Scientist: What is the starting design, and how does it sit on this bacterial ArsR family transcriptional regulator?

The target is: MKTISEQFKALGDETRLRIMALLLDGTEYCVCDLMAALDMPQSTVSRHLAYLKHSGWLRDRRQNRWIYYQLRADQASALQRDILVALAATLPEIDTARRDRKQMDSHLAHKAADACDSSA

The starting nanobody is: EVQLVESGGGVVQPGGSLRLSCAASGSTFRIYAAYWYRQAAGIERELIATIVGNDITKYVDSVKGRFTISRDNSENTMYLQMNSLRAEDTGLYYCAANIWPRGRTDTYWGQGTLVTVSS

A model of the two together, with the target as the first chain:
């Protein structure tokens, strides 16, 4: 019961739902990508990513000096899979998620290779 | 606009296998969810498999363990591997996808491919 409660608590936040919406396409993003898309400072984005990872929604991968996040699909429970399917049917249509996606795509179009800069 | 085209249907014996393909083409787009539906004669179209992102999959009980949904992002193609086919799997199979930026309330649909399982 406690594990399921923590999983739902992790999704009970507007910023964390916006992060989930960006990751639903299966793409990995680094913290700077998410900062640009959400228009949020690193400390805020990193805290929410850590929460989502700790609660079992995300996994990370380190490459060079960058940490990349994605949905943790390979170890997702049946309940988590059902929730992710429901989120995929709903979140991409919400105005906030659409704006975040546009900002992400714009950021990626102008991003230099290996340009995740944590100094921001 | 985005178009979906199914292929790979045909006639197969019970216990056999088929692999259906669904190719997406059009302007710049991003697929965030894909689906396979089937429709037997006289029955409403049934959702049988879902994929979100690259590997979050869900199936109805009647196909679980026998069918596998997958996708290849490099070719914008979704697949349904169907094993251990049964007569009740006979029907018209449709692919569908939710697509950004055109993933509003509308789902994009293919025209269907026929699968016949006969002894």
């Amino acid at each position: 019961m406690k594990t399921i409660s923590e999983q739902f608590k992790a999704l009970g936040d507007e910023t964390r739902l916006r992060i989930m919406a960006l990751l639903l396409d299966g793409t990995e993003y680094c913290v700077c990508d998410l900062m640009a898309a959400l228009d949020m400072p690193q400390s805020t984005v990193s805290r929410h990513l850590a929460y989502l990872k700790h609660s079992g929604w995300l996994r990370d991968r380190r490459q060079n000096r960058w940490i990349y996040y994605q949905l943790r699909a390979d170890q997702a429970s049946a309940l988590q899979r059902d929730i992710l399917v429901a989120l995929a049917a709903t979140l991409p249509e919400i105005d906030t998620a659409r704006r975040d996606r546009k900002q992400m795509d714009s950021h990626l179009a102008h991003k230099a290779a290996d340009a995740c800069d944590s100094s921001a | 606009e985005v178009q979906l085209v199914e292929s790979g249907g045909g006639v197969v014996q019970p216990g056999g296998s088929l692999r259906l393909s669904c190719a997406a083409s059009g302007s710049t787009f991003r697929i965030y969810a894909a689906y396979w539906y089937r429709q037997a004669a006289g029955i409403e179209r049934e959702l049988i498999a879902t994929i979100v992102g690259n590997d979050i999959t869900k199936y109805v009980d009647s196909v679980k363990g026998r069918f596998t949904i997958s996708r290849d992002n490099s070719e914008n193609t979704m697949y349904l591997q169907m094993n251990s086919l049964r007569a009740e799997d006979t029907g018209l199979y449709y692919c569908a996808a939710n697509i950004w930026p055109r993933g509003r309330t509308d789902t994009y649909w293919g025209q269907g491919t026929l699968v016949t399982v006969s002894s």

Colleague: Every structure and outcome here is a prediction from modelled complexes, with nothing measured. Numbering is sequential along each chain and follows no antibody scheme.

The binder's CDR2 loop lies against target Leu24 and a helix bearing Arg81, Leu84, Val85 and Ala88, with binder Lys58 pairing with target Asp82. CDR1 reaches target Asp25, Pro92 and Asp105, while CDR3 rests on target Arg98 and Arg101.

Scientist: What verdict would you give Arg30His, in CDR1?

Colleague: Neutral; predicted binding is flat. Arginine forms salt bridges with target Asp25 and Asp105 but sits near the positive Arg101. Histidine hydrogen-bonds to all three, perhaps trading attraction for less repulsion. The starting design remains the current lead.

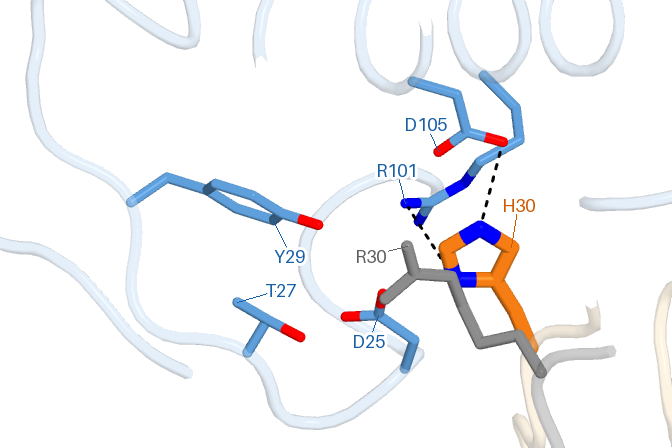
Arg30His, with the old side chain gray, the new one orange, and target Asp25, Arg101 and Asp105 blue. In every panel, a dashed line is a polar contact in that particular model; a bond that most other predictions lack is treated as absent in the text.

Scientist: Characterise the effect of Ile56Leu, in CDR2.

Colleague: Very unfavourable: predicted binding suffers badly. Isoleucine nestles among target Leu71, Ala73, Arg81 and Leu84, whereas the leucine design has no reliable placement. The two are the same size, so branching may matter.

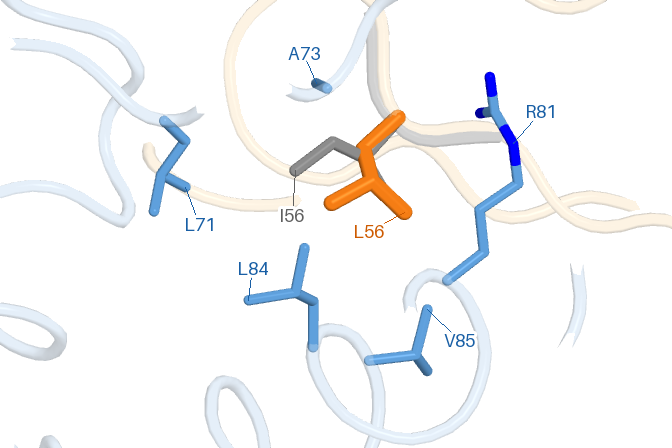
Ile56Leu beside target Leu71, Ala73, Arg81 and Leu84.

Scientist: Relative to the current lead, is Val52Ala tighter or looser?

Colleague: Far looser, as modelled. This CDR2 valine rests on target Val85 and Ala88. With alanine, no convincing complex emerges, plausibly because removing two methyl groups leaves a hydrophobic gap.

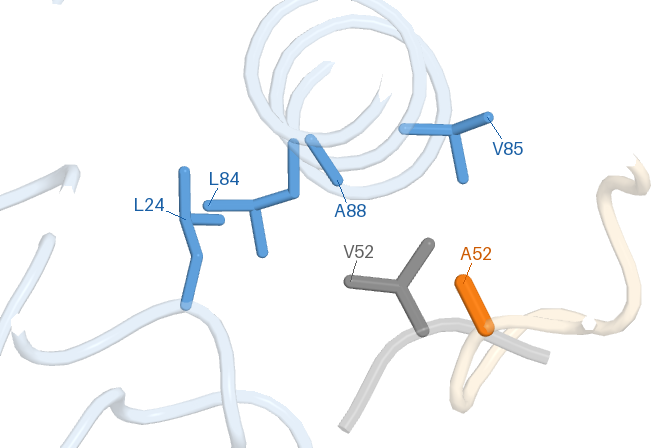
Val52Ala beside target Leu24, Leu84, Val85 and Ala88.

Scientist: Would Ile56Phe leave binding unaffected?

Colleague: No, it is expected to drop sharply. The binder's position becomes uncertain, suggesting that a rigid ring cannot reproduce isoleucine's fit against target Ala73, Arg81 and Leu84.

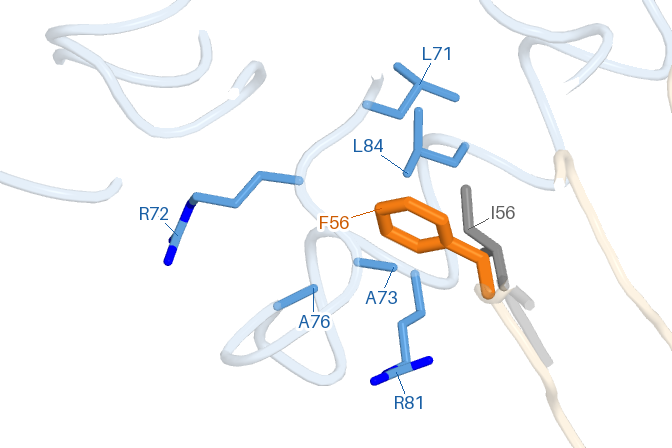
Ile56Phe with target Leu71, Ala73, Arg81 and Leu84.

Scientist: Does Tyr32Glu, in CDR1, improve complementarity?

Colleague: No, predicted binding worsens greatly. Tyrosine lies against target Asp25 and Pro92. The glutamate design cannot be placed with confidence, but a likely cost is swapping nonpolar surface for a negative charge beside that aspartate.

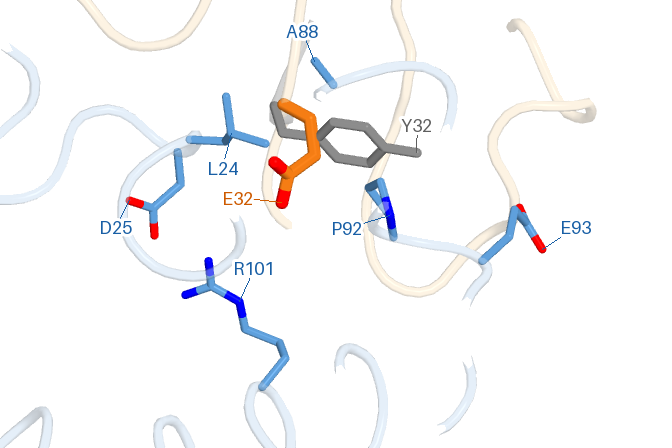
Tyr32Glu near target Leu24, Asp25, Pro92 and Arg101.

Scientist: What would Gly53Asn do to the binder's grip?

Colleague: Its modelled grip would loosen severely. This CDR2 glycine makes a backbone-to-backbone hydrogen bond with target Leu24. Asparagine yields no dependable arrangement, perhaps because a side chain obstructs that close approach.

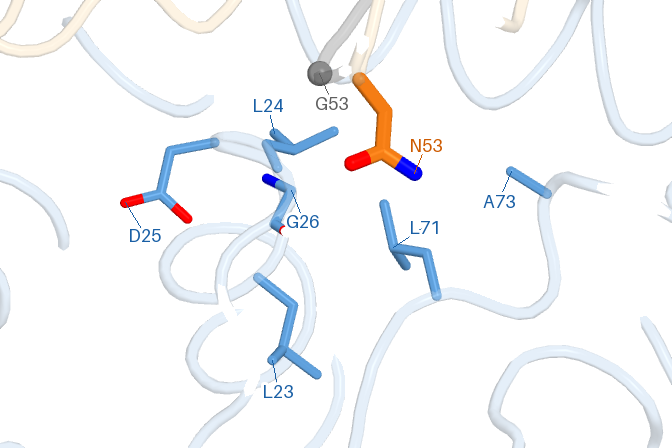
Gly53Asn beside target Leu24, Asp25 and Gly26.

Scientist: What is your verdict on Val52Phe?

Colleague: Strongly unfavourable; computed binding falls, and the complex is poorly defined. The space valine fills against target Val85 and Ala88 seems closely sized, since both smaller and larger replacements fare badly.

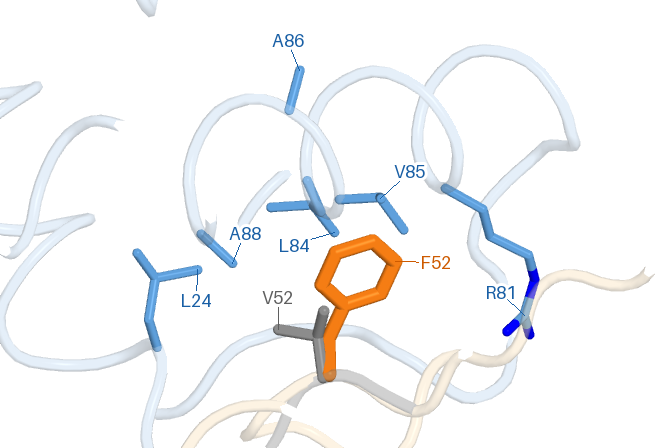
Val52Phe laid onto the earlier design's pose, with target Leu24, Leu84, Val85 and Ala88.

Scientist: How would you characterise Thr105His, in CDR3?

Colleague: Neutral: predicted binding is essentially unaltered. Threonine only grazes target Glu93, and histidine finds no lasting partner, so little seems to be at stake. The current lead stands.

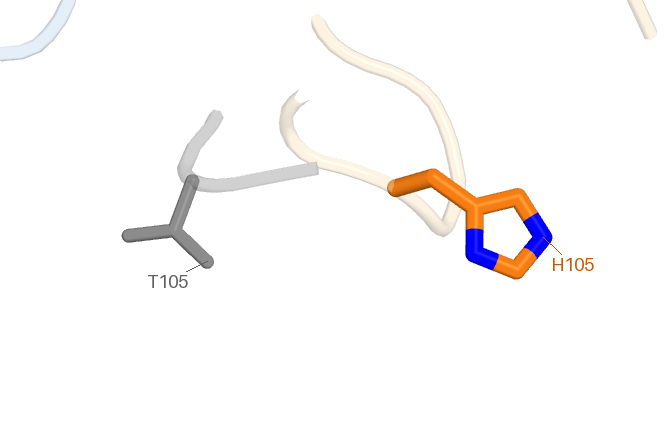
Thr105His, with the old binder laid onto the new pose and no target residue close enough to draw.

Scientist: Is the Trp100Asp design tighter or looser?

Colleague: Neither; predicted affinity roughly matches the current lead, which keeps its tryptophan. That CDR3 ring leans on target Arg98 and Arg101, while aspartate makes no persistent contact. Gains elsewhere may compensate, including a hydrogen bond from binder Tyr32 to target Arg101.

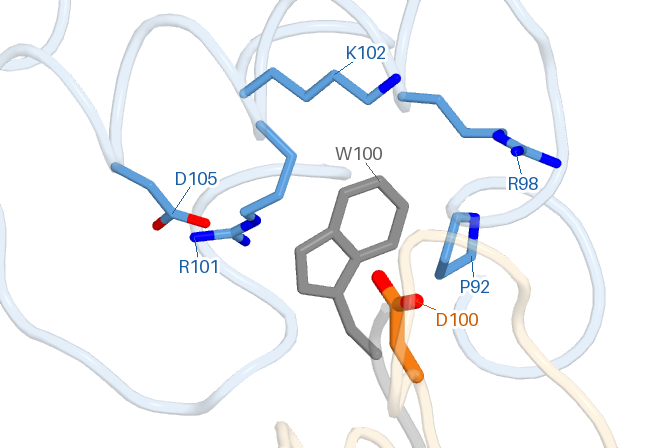
Trp100Asp near target Arg98, Arg101, Lys102 and Asp105.

Scientist: Would Thr50Ile, in CDR2, leave binding unaffected?

Colleague: Yes, essentially, in the prediction. Both side chains touch target Val85, and the more hydrophobic one brings no evident benefit. Binder Asp55 gains a salt bridge to target Arg59, while binder Trp100 loses its contact with target Arg98. Threonine stays.

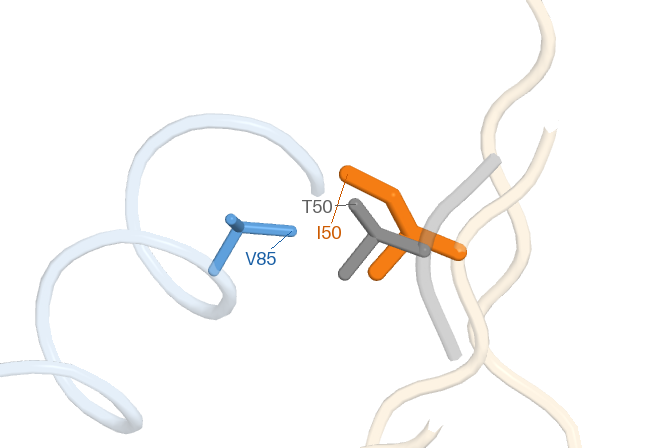
Thr50Ile beside target Val85.

Scientist: Does Asn98Leu, in CDR3, improve complementarity?

Colleague: Yes, predicted binding improves, and this becomes the current lead. Asparagine has no stable target partner, but leucine reaches target Ala89, probably extending the hydrophobic interface. Binder Arg30 also gains contacts with target Tyr29 and Arg101, and binder Tyr32 with target Leu24.

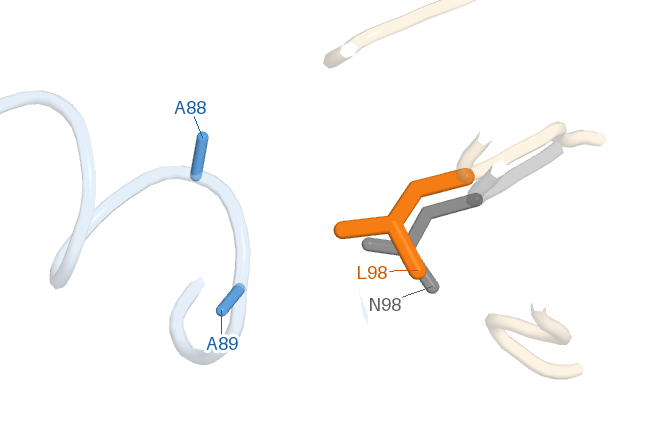
Asn98Leu beside target Ala88 and Ala89.

Scientist: If Gly53Ile were added, how would the grip change?

Colleague: It is predicted to loosen drastically. Glycine's backbone bond to target Leu24 gives way to an uncertain complex. As with asparagine, the side chain may crowd the target or disfavour the loop's shape.

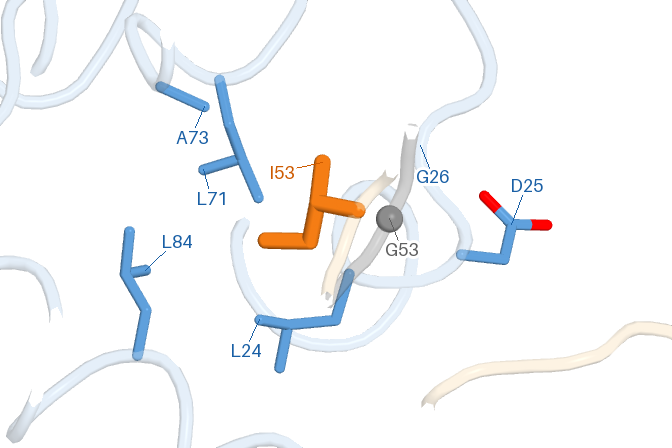
Gly53Ile near target Leu24, Asp25, Gly26 and Leu71.

Scientist: What verdict does Asp55Asn get, in CDR2?

Colleague: Unfavourable; predicted binding goes down. Aspartate sits against target Ala73, while asparagine merely brushes Ala73 and Arg81. The weaker contact or lost charge may outweigh new hydrogen bonds between binder Thr105 and target Glu93.

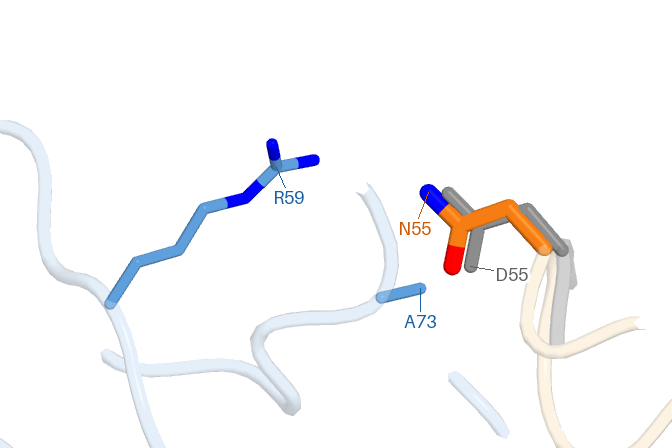
Asp55Asn with target Arg59 and Ala73.

Scientist: Characterise Val52Ala now that the binder carries Leu98.

Colleague: Very unfavourable again: modelled binding suffers heavily, with no trustworthy placement. The added leucine apparently cannot replace valine's packing against target Val85 and Ala88.

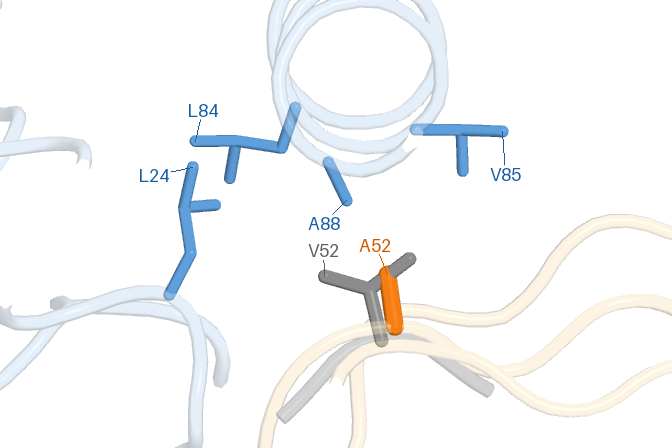
Val52Ala with target Leu24, Leu84, Val85 and Ala88.

Scientist: Is Pro101Ala, in CDR3, tighter or looser than the current lead?

Colleague: Much tighter by prediction, so it is carried forward. Neither residue holds a target contact, so direct interactions don't explain it. Removing proline's backbone constraint may let the loop settle differently. Binder Thr105 now meets target Pro92 and binder Tyr32 lies against target Arg101, though binder Arg30 loses its packing with target Asp25.

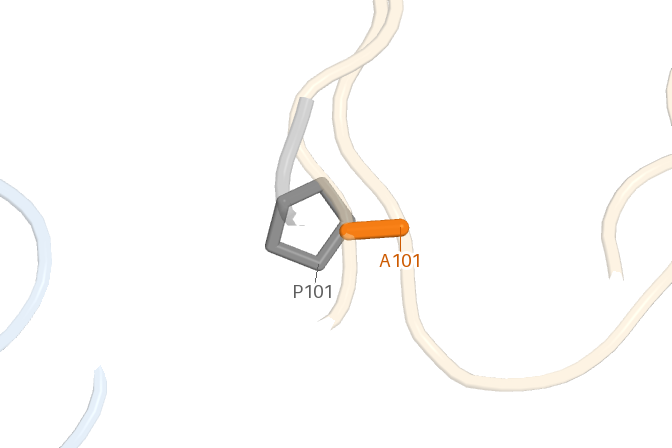
Pro101Ala, with no target residue close enough to draw.

Scientist: Would Tyr32Asp leave binding unaffected?

Colleague: No, computed binding would fall steeply. Tyrosine now touches target Leu24, Asp25, Pro92 and Arg101, hydrogen-bonding to the last. Aspartate forms a salt bridge with that arginine, but gives up the packing and puts like charge near target Asp25, which probably costs more.

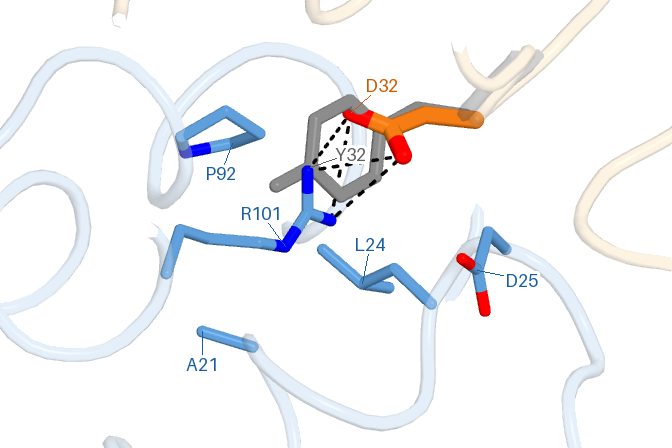
Tyr32Asp among target Leu24, Asp25, Pro92 and Arg101.

Scientist: Does Tyr32Ile improve complementarity?

Colleague: No, predicted binding is about unchanged, and tyrosine stays. Isoleucine keeps the contacts with target Leu24 and Pro92 while dropping those with Asp25 and Arg101. Taken with the two acidic replacements, this suggests that nonpolar packing matters more than the ring or its hydrogen bond.

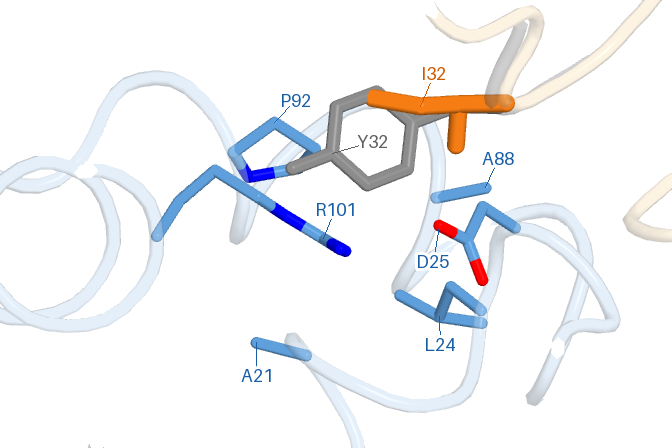
Tyr32Ile among target Leu24, Asp25, Pro92 and Arg101.

Scientist: Which design comes out best overall?

Colleague: Asn98Leu/Pro101Ala, which is predicted to bind far better than the start and has a confidently modelled interface.

Its sequence is: EVQLVESGGGVVQPGGSLRLSCAASGSTFRIYAAYWYRQAAGIERELIATIVGNDITKYVDSVKGRFTISRDNSENTMYLQMNSLRAEDTGLYYCAALIWARGRTDTYWGQGTLVTVSS

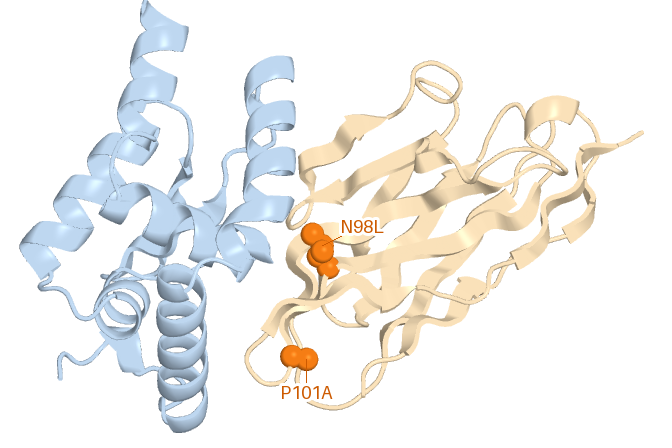
The whole final complex, with the target pale blue, the binder pale orange and the Asn98Leu/Pro101Ala side chains as orange spheres.

Scientist: So what does this target want from a binder?

Colleague: The predictions favour a closely fitted CDR2: Val52 against target Val85 and Ala88, Gly53 at the backbone of target Leu24, and Ile56 against target Ala73, Arg81 and Leu84. Aspartate is preferred to asparagine at binder position 55.

Elsewhere on the binder, they favour tyrosine or isoleucine at 32 to cover target Leu24 and Pro92, leucine at 98 to reach target Ala89, and alanine over proline at 101. Binder positions 30, 50, 100 and 105 seem more forgiving, though each has only one replacement to judge by.

They argue against an acidic residue at binder position 32, a side chain at 53, shrinking or enlarging 52, and reshaping 56, even with another hydrophobic residue.